Antibody Fv edits against Caur_2542

The target was the UPF0173 metal-dependent hydrolase Caur_2542 from Chloroflexus aurantiacus.

Target sequence: MATLGRNVTITLIGHGTFHLTTPEGRNILIDAWVDGNPVCPEPWKARVRENLAAIFVTHGHFDHIADLVDLARETGATVVCQYDMVPYLEGEGIPAAQLVGFNKGGTVTVADVRATMTTAHHSSTIYENGQIINLGTAAGYVLRFSNGFTVYHTGDTCVTMDMQIIGELYRPDLVILPIGDHFTMDPRQAAYALKLIGAKYAIPEHYGTFPILTGTPEALIEHCREFGVTTEVIALKPGESVS

Starting Fv, numbered sequentially along each chain: VH: EVQLVQSGAEVKKPGESLRISCKGSGYSFTSYYMHWVRQAPGQGLEWMGGINPSGGSTGYNQKFQGRVTISADKSISTAYLQWSSLKASDTAMYYCARLGYDYRGPFYFDYWGQGTLVTVSS VL: AIQLTQSPSSLSASVGDRVTITCSATQSVKWMHWYLQKPGQSPQLLIYLASNRASGVPDRFSGSGSGTDFTLKISRVEAEDVGVYYCMQALRYPYTFGQGTKVEIK

Computed backbone of the complex, before any changes:
Amino acid sequence: MATLGRNVTITLIGHGTFHLTTPEGRNILIDAWVDGNPVCPEPWKARVRENLAAIFVTHGHFDHIADLVDLARETGATVVCQYDMVPYLEGEGIPAAQLVGFNKGGTVTVADVRATMTTAHHSSTIYENGQIINLGTAAGYVLRFSNGFTVYHTGDTCVTMDMQIIGELYRPDLVILPIGDHFTMDPRQAAYALKLIGAKYAIPEHYGTFPILTGTPEALIEHCREFGVTTEVIALKPGESVS
Amino acid sequence: EVQLVQSGAEVKKPGESLRISCKGSGYSFTSYYMHWVRQAPGQGLEWMGGINPSGGSTGYNQKFQGRVTISADKSISTAYLQWSSLKASDTAMYYCARLGYDYRGPFYFDYWGQGTLVTVSS
Amino acid sequence: AIQLTQSPSSLSASVGDRVTITCSATQSVKWMHWYLQKPGQSPQLLIYLASNRASGVPDRFSGSGSGTDFTLKISRVEAEDVGVYYCMQALRYPYTFGQGTKVEIK
Repeated sequence: MATLGRNVTITLIGHGTFHLTTPEGRNILIDAWVDGNPVCPEPWKARVRENLAAIFVTHGHFDHIADLVDLARETGATVVCQYDMVPYLEGEGIPAAQLVGFNKGGTVTVADVRATMTTAHHSSTIYENGQIINLGTAAGYVLRFSNGFTVYHTGDTCVTMDMQIIGELYRPDLVILPIGDHFTMDPRQAAYALKLIGAKYAIPEHYGTFPILTGTPEALIEHCREFGVTTEVIALKPGESVS
Repeated sequence: EVQLVQSGAEVKKPGESLRISCKGSGYSFTSYYMHWVRQAPGQGLEWMGGINPSGGSTGYNQKFQGRVTISADKSISTAYLQWSSLKASDTAMYYCARLGYDYRGPFYFDYWGQGTLVTVSS
Repeated sequence: AIQLTQSPSSLSASVGDRVTITCSATQSVKWMHWYLQKPGQSPQLLIYLASNRASGVPDRFSGSGSGTDFTLKISRVEAEDVGVYYCMQALRYPYTFGQGTKVEIK
């Protein structure tokens, strides 16, 4: 297992939900599928709630936000999301004072994290009471911590040339990206994404949770060799951390 | 056509072991979770747990954690529910159910097996 | 665990009656599913995601609701609708069912 050595701890909660402890000891969550997540370890259901400062939301599909409202209300965490999700989340009962909405290319500071919202090519809807509710466009995040460590979470997406621009502008140390196929990049596409981004480390996500998501970290590693990509793949099991 | 065919009724004594089966056909077995639901005599439905047959990962209702083992053999498209030591309170009908999923929302049981009656008595 | 409480626990209806069954959750679930267990049979999916009829389910069955309160309606009940109706949530482990509503036809 790689060692980041930068006072950032990254834990896969399950599927696409990640818990991070920042260099200043602040806890943040990226997406919020916890209590109903079939792969989330039982101890982490309680632990994600402990001293939670912020929740960054990539998009509105149920497998990313199913527990968002409950977690936000229970913890008081700041919810950071695409601007057009704000009215929906407020209507669902998240206090306006907890909501920070912004859009692609913008940067906000929440806790000790500078977060820039990036493109992602994916739908963002929720099906509720017989209606498909549009929650804006999907997003990724570049998270810059106080010590300069930089994480790029792509969100759910296909491979896109925007990833090259993001890699050049922000020089992320670590990328979190989907490999599951069917709804997102497959492992070969994700290996090419890593080529475009050029990060030192990658953590694959969004695979195996639904059986139709057949991509694997082993396939990602093999395609990285195919493309001459030197990014180190850190395949976390749910509940595992790297720091 | 999707079919879930379960093994036949069982009559057992307390302390005995038992494994019942559920064979899926008419679909890609490894593309769907398989779950178990129990129904005690005259009672409602109670979720027990499930398995992703592709990788073998399981999730259990805490009530049944340590009481049963859910497994699968993907080479023969079959899921199993197993007790190492039955109790009289395990007398129930046991259903397998396929966990459907849809881009619109969370999980639901779209197909059910015919049930396996397990009777545990002296 | 999210508890689901159905009302009524049982009812007796005549053919052609309108039947309404409710399901209340102890927490918001957004999506509720309904199953029918006919006498001597396995449960079968009736309504999924609160309002979608499963394949082959007649249009006299409808579902509605959101949050904590959900409703199943049978607009004109038929003799074949006898059985026990269950609501179910699969938003959070443990997945839970309502206690059931027994429908008898006179």

All structures and binding effects here are a prediction model's guesses, presumably sensible but never measured.

Trial 1 changed heavy-chain Y to F at position 103, light-chain A to G at position 50 and light-chain Y to W at position 95. It ranked slightly higher and became the parent sequence. Y103 had lacked a steady partner, whereas F103 lay against target F183, F210 and I212. Losing the hydroxyl may suit that greasy patch, though the light-chain edits, which made no lasting contact, could also have contributed.

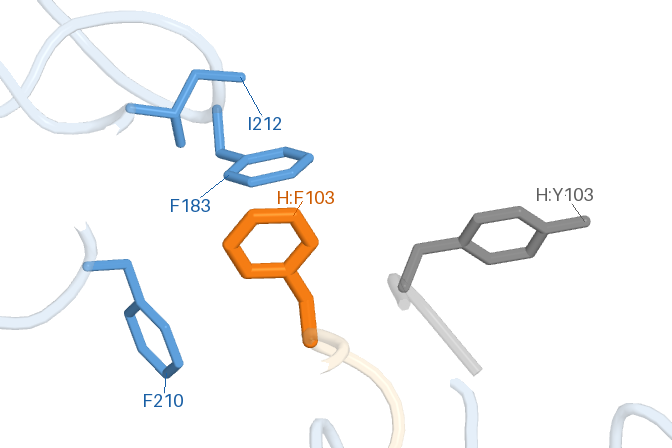
Heavy-chain Y (gray) to F (orange) at position 103, with target F183, F210 and I212 (blue). In every panel, a dashed line is a polar contact in that particular model; a bond that most other predictions lack is treated as absent in the text.

Trial 2 combined heavy-chain L to F at position 99 with light-chain L to W at position 91, and ranked lower. Residue 91 traded target F62 for A66, while heavy-chain F103 left target F183 and F210. Residue 99 had no steady target contact in either form.

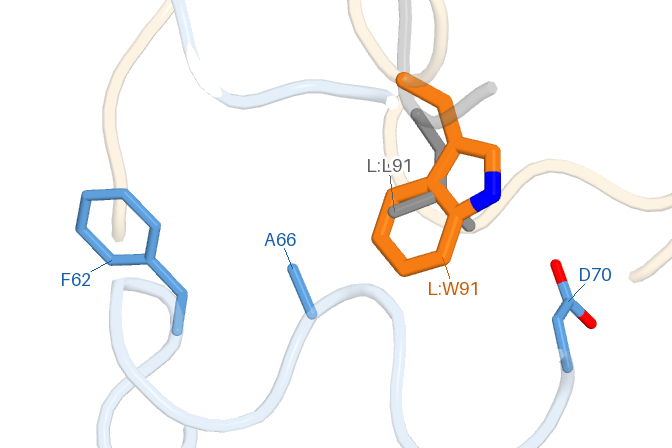
Light-chain L to W at position 91, with target F62, A66 and D70.

Trial 3 made two light-chain edits, L to W at position 91 and W to Y at position 95. The ranking hardly moved. In a shifted pose, residue 91 left target F62 for G36, A66 and D67, but heavy-chain F103 and F107 lost aromatic partners, perhaps offsetting the gain.

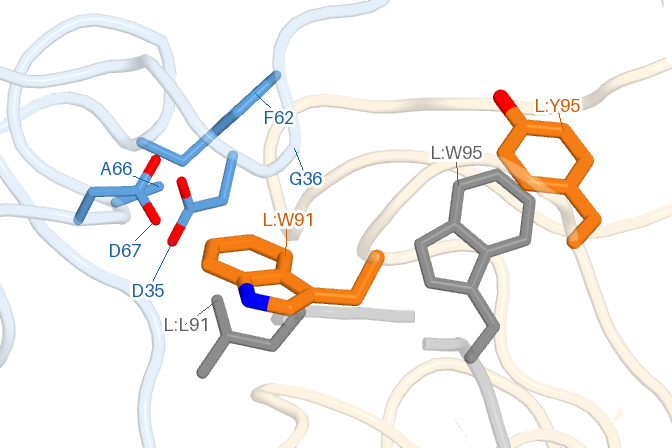
Light-chain L to W at position 91 and W to Y at position 95, with target D35, G36, F62, A66 and D67.

Trial 4 tested light-chain L to W at position 91 alone. This was a better predicted binder and became the parent sequence. Residue 91 again exchanged target F62 for A66, whose small side chain may leave room for a broad ring, and light-chain K30 gained a salt bridge to target E128. The companion edits in trials 2 and 3 had apparently masked this benefit.

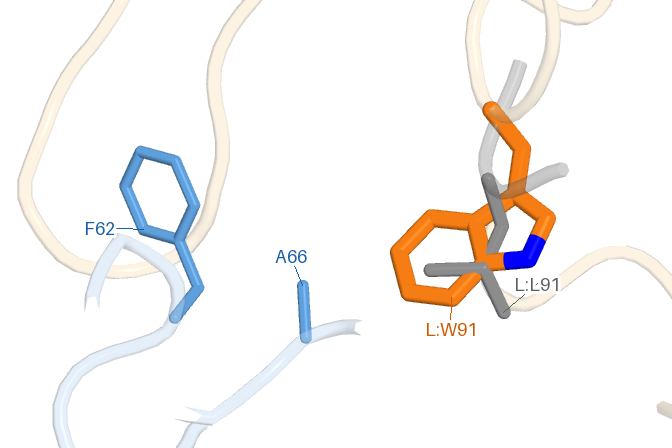
Light-chain L to W at position 91, with target F62 and A66.

Trial 5 changed heavy-chain P to L at position 106, light-chain W to L at position 91 and light-chain W to Y at position 95. It ranked lower. Proline had touched target F62 and F210, but leucine kept only F62, and residue 91 fell back from target A66 to F62. Undoing the previous edit probably explained some of the loss.

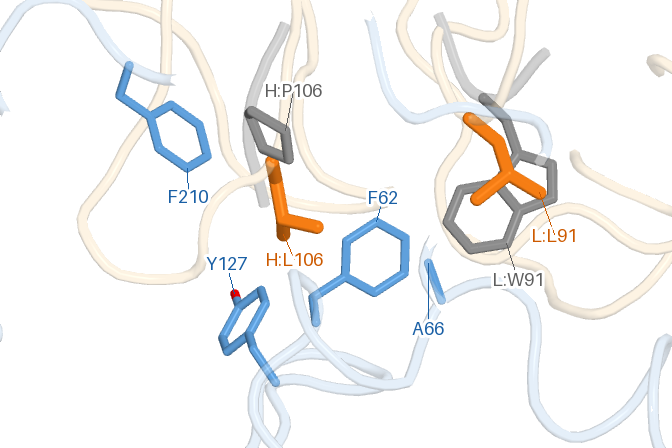
Heavy-chain P to L at position 106 and light-chain W to L at position 91, with target F62, A66, Y127 and F210.

Trial 6 combined heavy-chain F to W at position 103, light-chain L to Y at position 49 and light-chain R to H at position 92. The result was a far poorer predicted binder that could not be placed reliably. F103 had touched target I132, L49 had grazed target Y127, and R92 had formed salt bridges with target D67 and D70. A shorter, mostly neutral histidine would struggle to replace those bridges, though no edit was isolated.

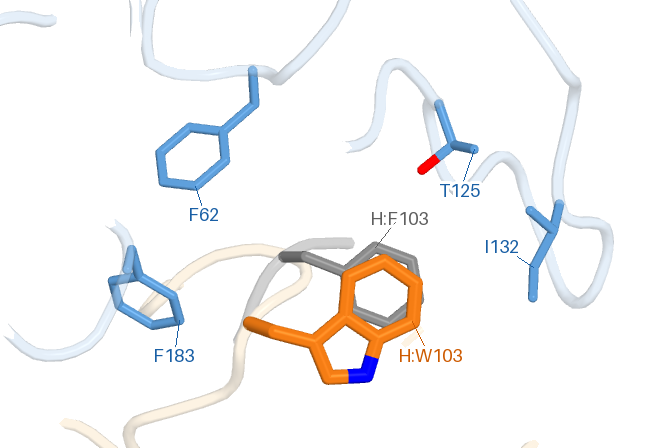
Heavy-chain F to W at position 103, with target F62, T125, I132 and F183.

Trial 7 paired heavy-chain P to V at position 106 with light-chain W to Y at position 95. It ranked far lower, with an uncertain pose. Only the proline had steadily contacted the target, at F62 and F210. Since Y95 was tolerated elsewhere, losing proline's restraint on CDR-H3 seemed the likelier cause.

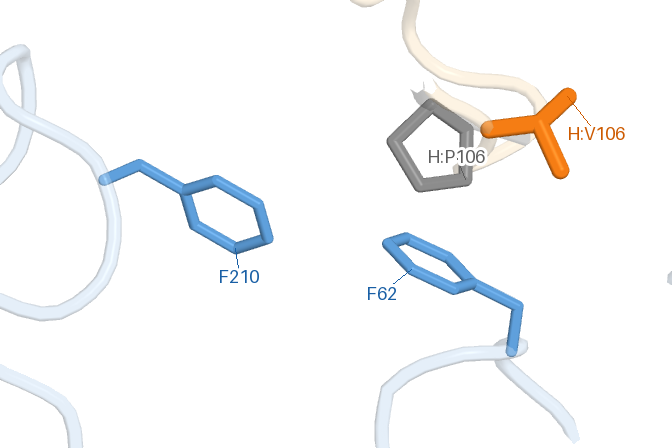
Heavy-chain P to V at position 106, with target F62 and F210.

Trial 8 changed heavy-chain Y to V at position 33 and light-chain K to H at position 30, giving a far poorer predicted binder with no dependable pose. Y33 had hydrogen-bonded to the target's T209 backbone and rested on its P211, while K30 had paired with target E128. Valine lacks the ring and hydroxyl, and histidine most of the charge, so either loss could have mattered.

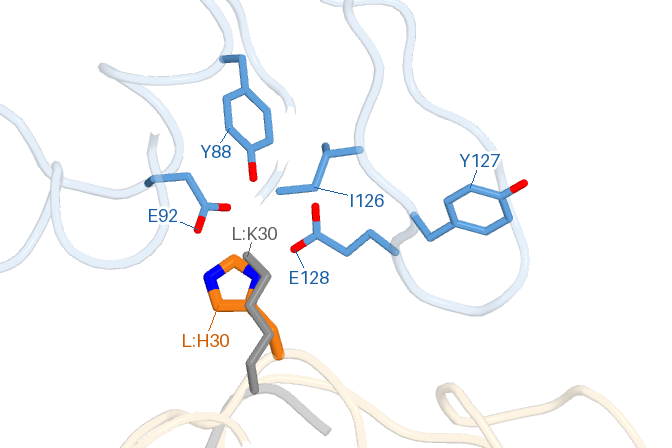
Light-chain K to H at position 30, with target Y88, E92, I126, Y127 and E128.

Trial 9 combined heavy-chain F to W at position 103, light-chain W to F at position 91 and light-chain W to Y at position 95. It ranked lower. W103 kept target I132 and added Y127, while F91 exchanged contact with target A66 for a backbone hydrogen bond to G36. Heavy-chain Y101 also left target I212, so lost nonpolar contact may have outweighed the additions.

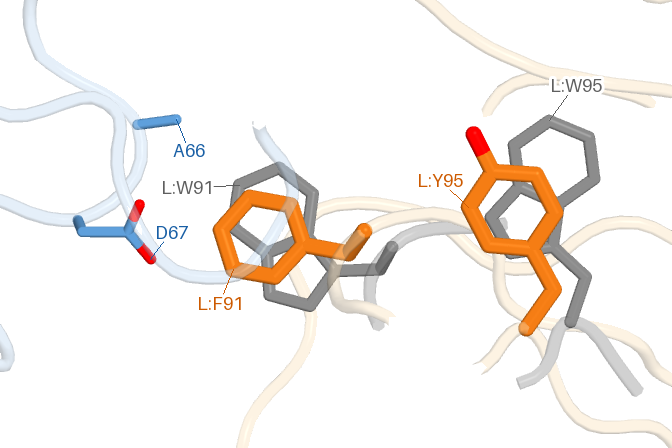
Light-chain W to F at position 91 and W to Y at position 95, with target A66 and D67.

Trial 10 changed heavy-chain S to D at position 31, light-chain S to K at position 28 and light-chain W to Y at position 95. A slightly better predicted binder resulted and became the parent sequence. The pose shifted: D31 settled against target I212, which serine had only brushed, and K28 formed a new salt bridge with target D70. Salt bridges to target E128 and D67 disappeared, possibly limiting the gain.

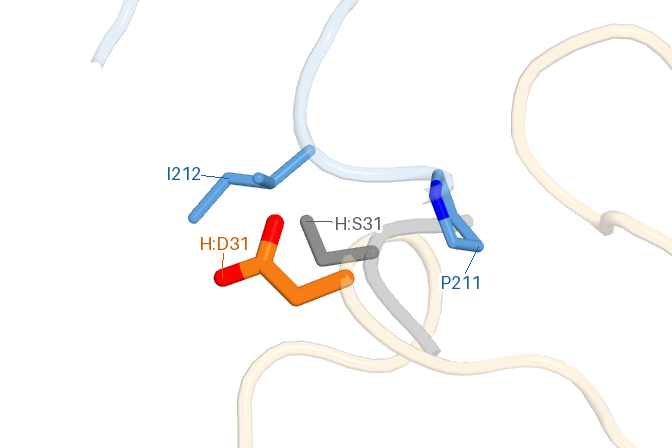
Heavy-chain S to D at position 31, with target P211 and I212.

Trial 11 paired heavy-chain S to K at position 54 with light-chain K to S at position 28. It ranked far lower and gave no trustworthy pose. The edits removed the lysine bridging to target D70 and put a long, charged side chain where serine had skimmed target P211 and T214. Either could have hurt.

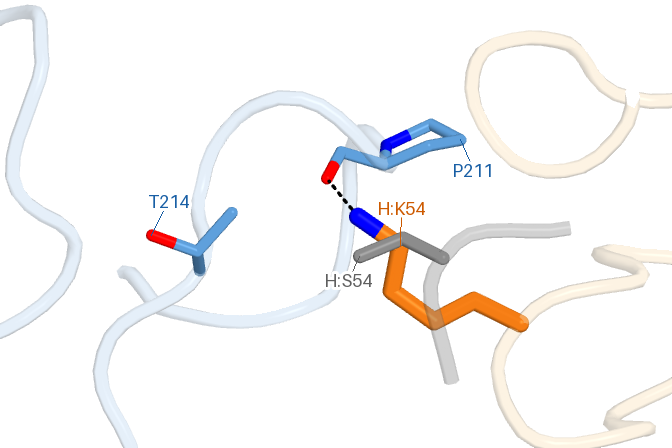
Heavy-chain S to K at position 54, with target P211 and T214.

Trial 12, heavy-chain Q to E at position 62, ranked about level with the parent sequence and was not kept. This framework position engaged the target in neither form. Light-chain K28 lost its bridge to target D70 without evident cost.

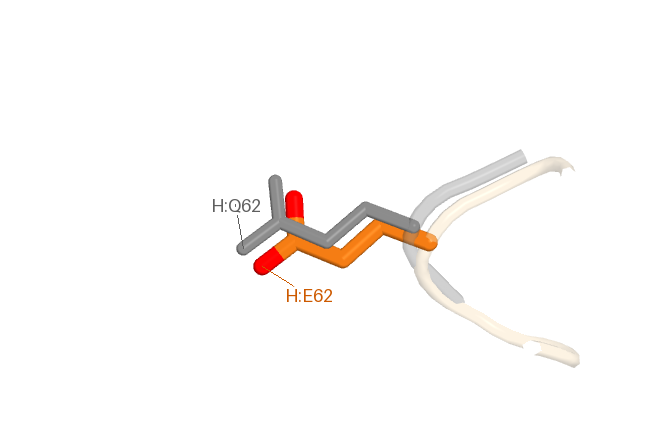
Heavy-chain Q to E at position 62, with no target residue close enough to show.

Trial 13 combined heavy-chain D to S at position 31, heavy-chain P to A at position 106 and light-chain K to S at position 28. This was a far poorer predicted binder. The pose moved, and these positions lost target I212, F62 and D70, respectively. The reversions undid edits from an only slight improvement, which again cast suspicion on replacing the proline.

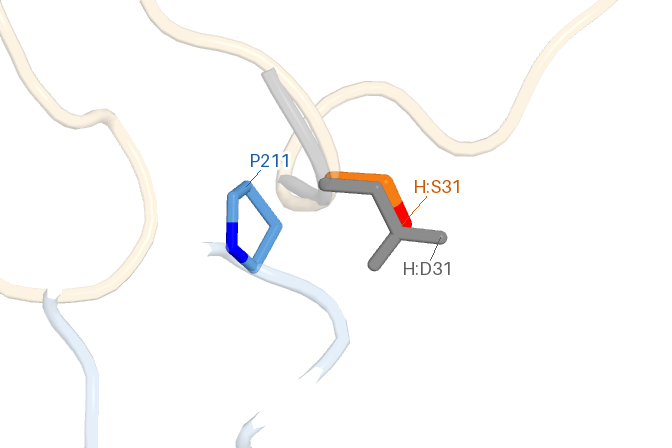
Heavy-chain D to S at position 31, with target P211 and the old binder laid onto the new pose.

Trial 14 made the heavy-chain edits G to K at position 59 and Q to E at position 62. The ranking was essentially unchanged, and the parent sequence stayed. Neither position held a steady target contact before or after.

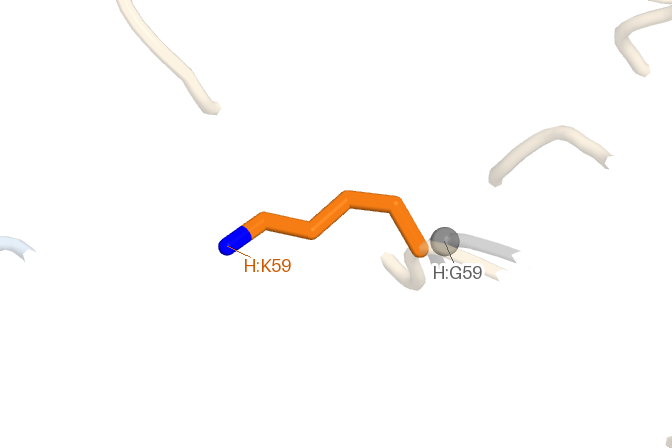
Heavy-chain G to K at position 59, with no target residue close enough to show.

Trial 15 changed heavy-chain G to E at position 50 and G to K at position 59, both in CDR-H2. It ranked higher and became the parent sequence. Contacts did not explain why: E50, like both glycines, had no steady target partner, and K59 merely grazed target P38. Given trial 14, E50 probably mattered, alone or by pairing with K59 to steady the loop.

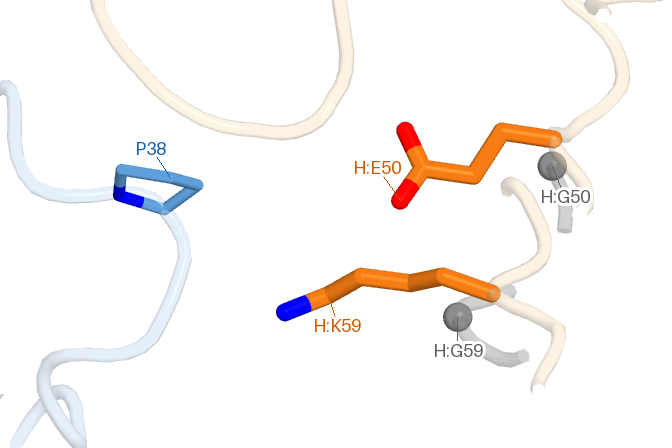
Heavy-chain G to K at position 59 and G to E at position 50, with target P38.

Trial 16 combined heavy-chain E to G at position 50, heavy-chain K to Y at position 59 and light-chain S to T at position 55, yielding a poorer predicted binder. Residue 59 brushed target V39 instead of P38, and the others remained uninvolved. Such minor contact changes suggested an indirect effect.

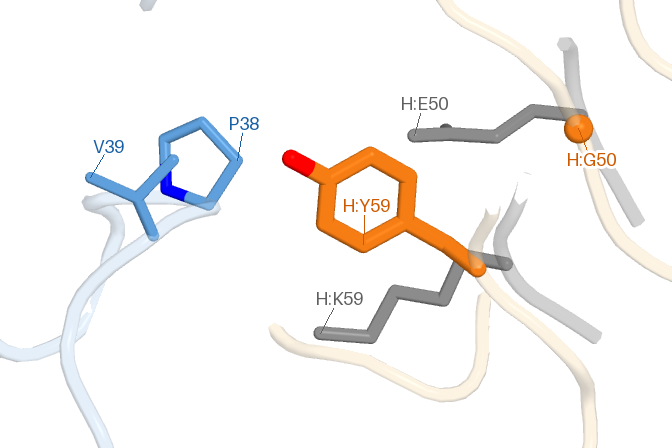
Heavy-chain K to Y at position 59 and E to G at position 50, with target P38 and V39.

Trial 17 changed heavy-chain E to G at position 50, heavy-chain K to G at position 59 and light-chain K to S at position 30. It ranked far lower. Residue 30 lost its hydrogen bond to the target's A66 backbone, light-chain W91 left target D35 and G36, and light-chain R92 lost a salt bridge to target E42. The drop exceeded the gain in trial 15, suggesting that the reach or charge of K30 also counted.

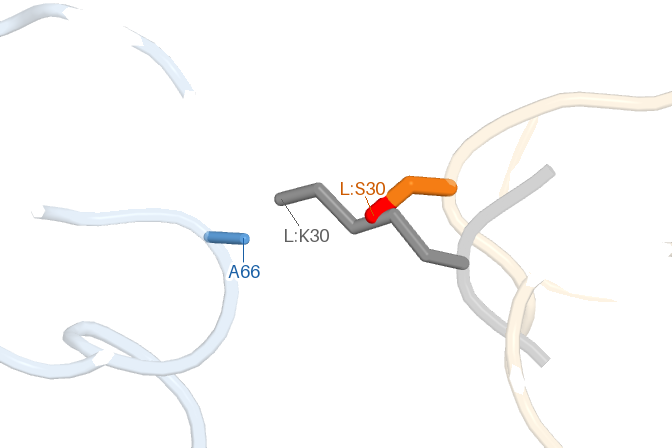
Light-chain K to S at position 30, with target A66.

Trial 18 made the heavy-chain edits S to Y at position 54 and S to D at position 57. It ranked about the same and was not kept. S54 had skimmed target P211, whereas Y54 leaned on target T214, and residue 57 found no partner. The added contact brought no net benefit.

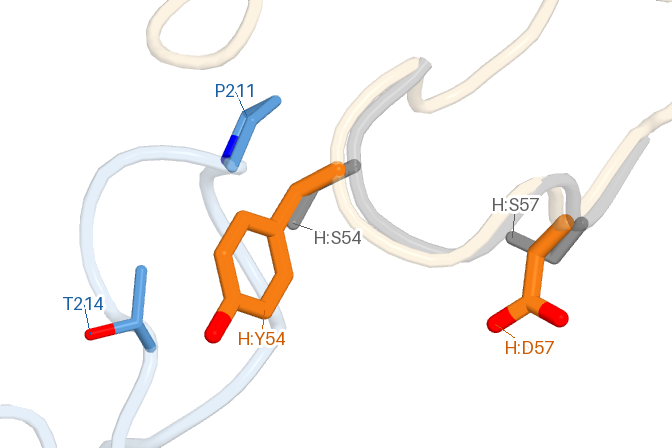
Heavy-chain S to Y at position 54 and S to D at position 57, with target P211 and T214.

The best design came from trial 15 and was a far better predicted binder than the start, with a confidently modelled interface. It carried the new residues heavy-chain D31, E50, K59 and F103, and light-chain K28, G50 and W91.

Final sequence: VH: EVQLVQSGAEVKKPGESLRISCKGSGYSFTDYYMHWVRQAPGQGLEWMGEINPSGGSTKYNQKFQGRVTISADKSISTAYLQWSSLKASDTAMYYCARLGYDFRGPFYFDYWGQGTLVTVSS VL: AIQLTQSPSSLSASVGDRVTITCSATQKVKWMHWYLQKPGQSPQLLIYLGSNRASGVPDRFSGSGSGTDFTLKISRVEAEDVGVYYCMQAWRYPYTFGQGTKVEIK

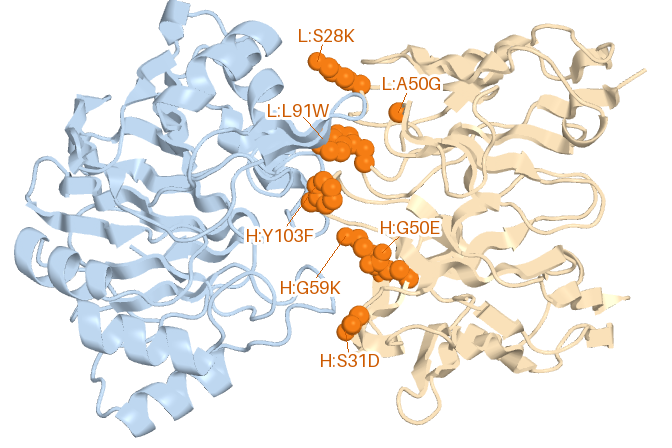
The final complex, with the target pale blue, the binder pale orange and side chains that differ from the start as orange spheres.

On the heavy chain, the predictions favored rings against the target's nonpolar surfaces: Y33 on target P211 with a hydrogen bond to the T209 backbone, Y101 on target F210, F103 on target Y127, P106 on target F62, and F107 on target W33, P38 and F210. They also favored heavy-chain E50 with K59, despite little direct contact. On the light chain, they favored a large aromatic at position 91 against target D35, G36, A66 and D67, with long, positive side chains nearby: K28 at target D70, K30 at the target's A66 backbone and R92 at target E42. Every design that replaced heavy-chain Y33 or P106, or light-chain K28, K30, W91 or R92, ranked lower, so the predictions argue against those replacements, although each was tried only alongside other edits.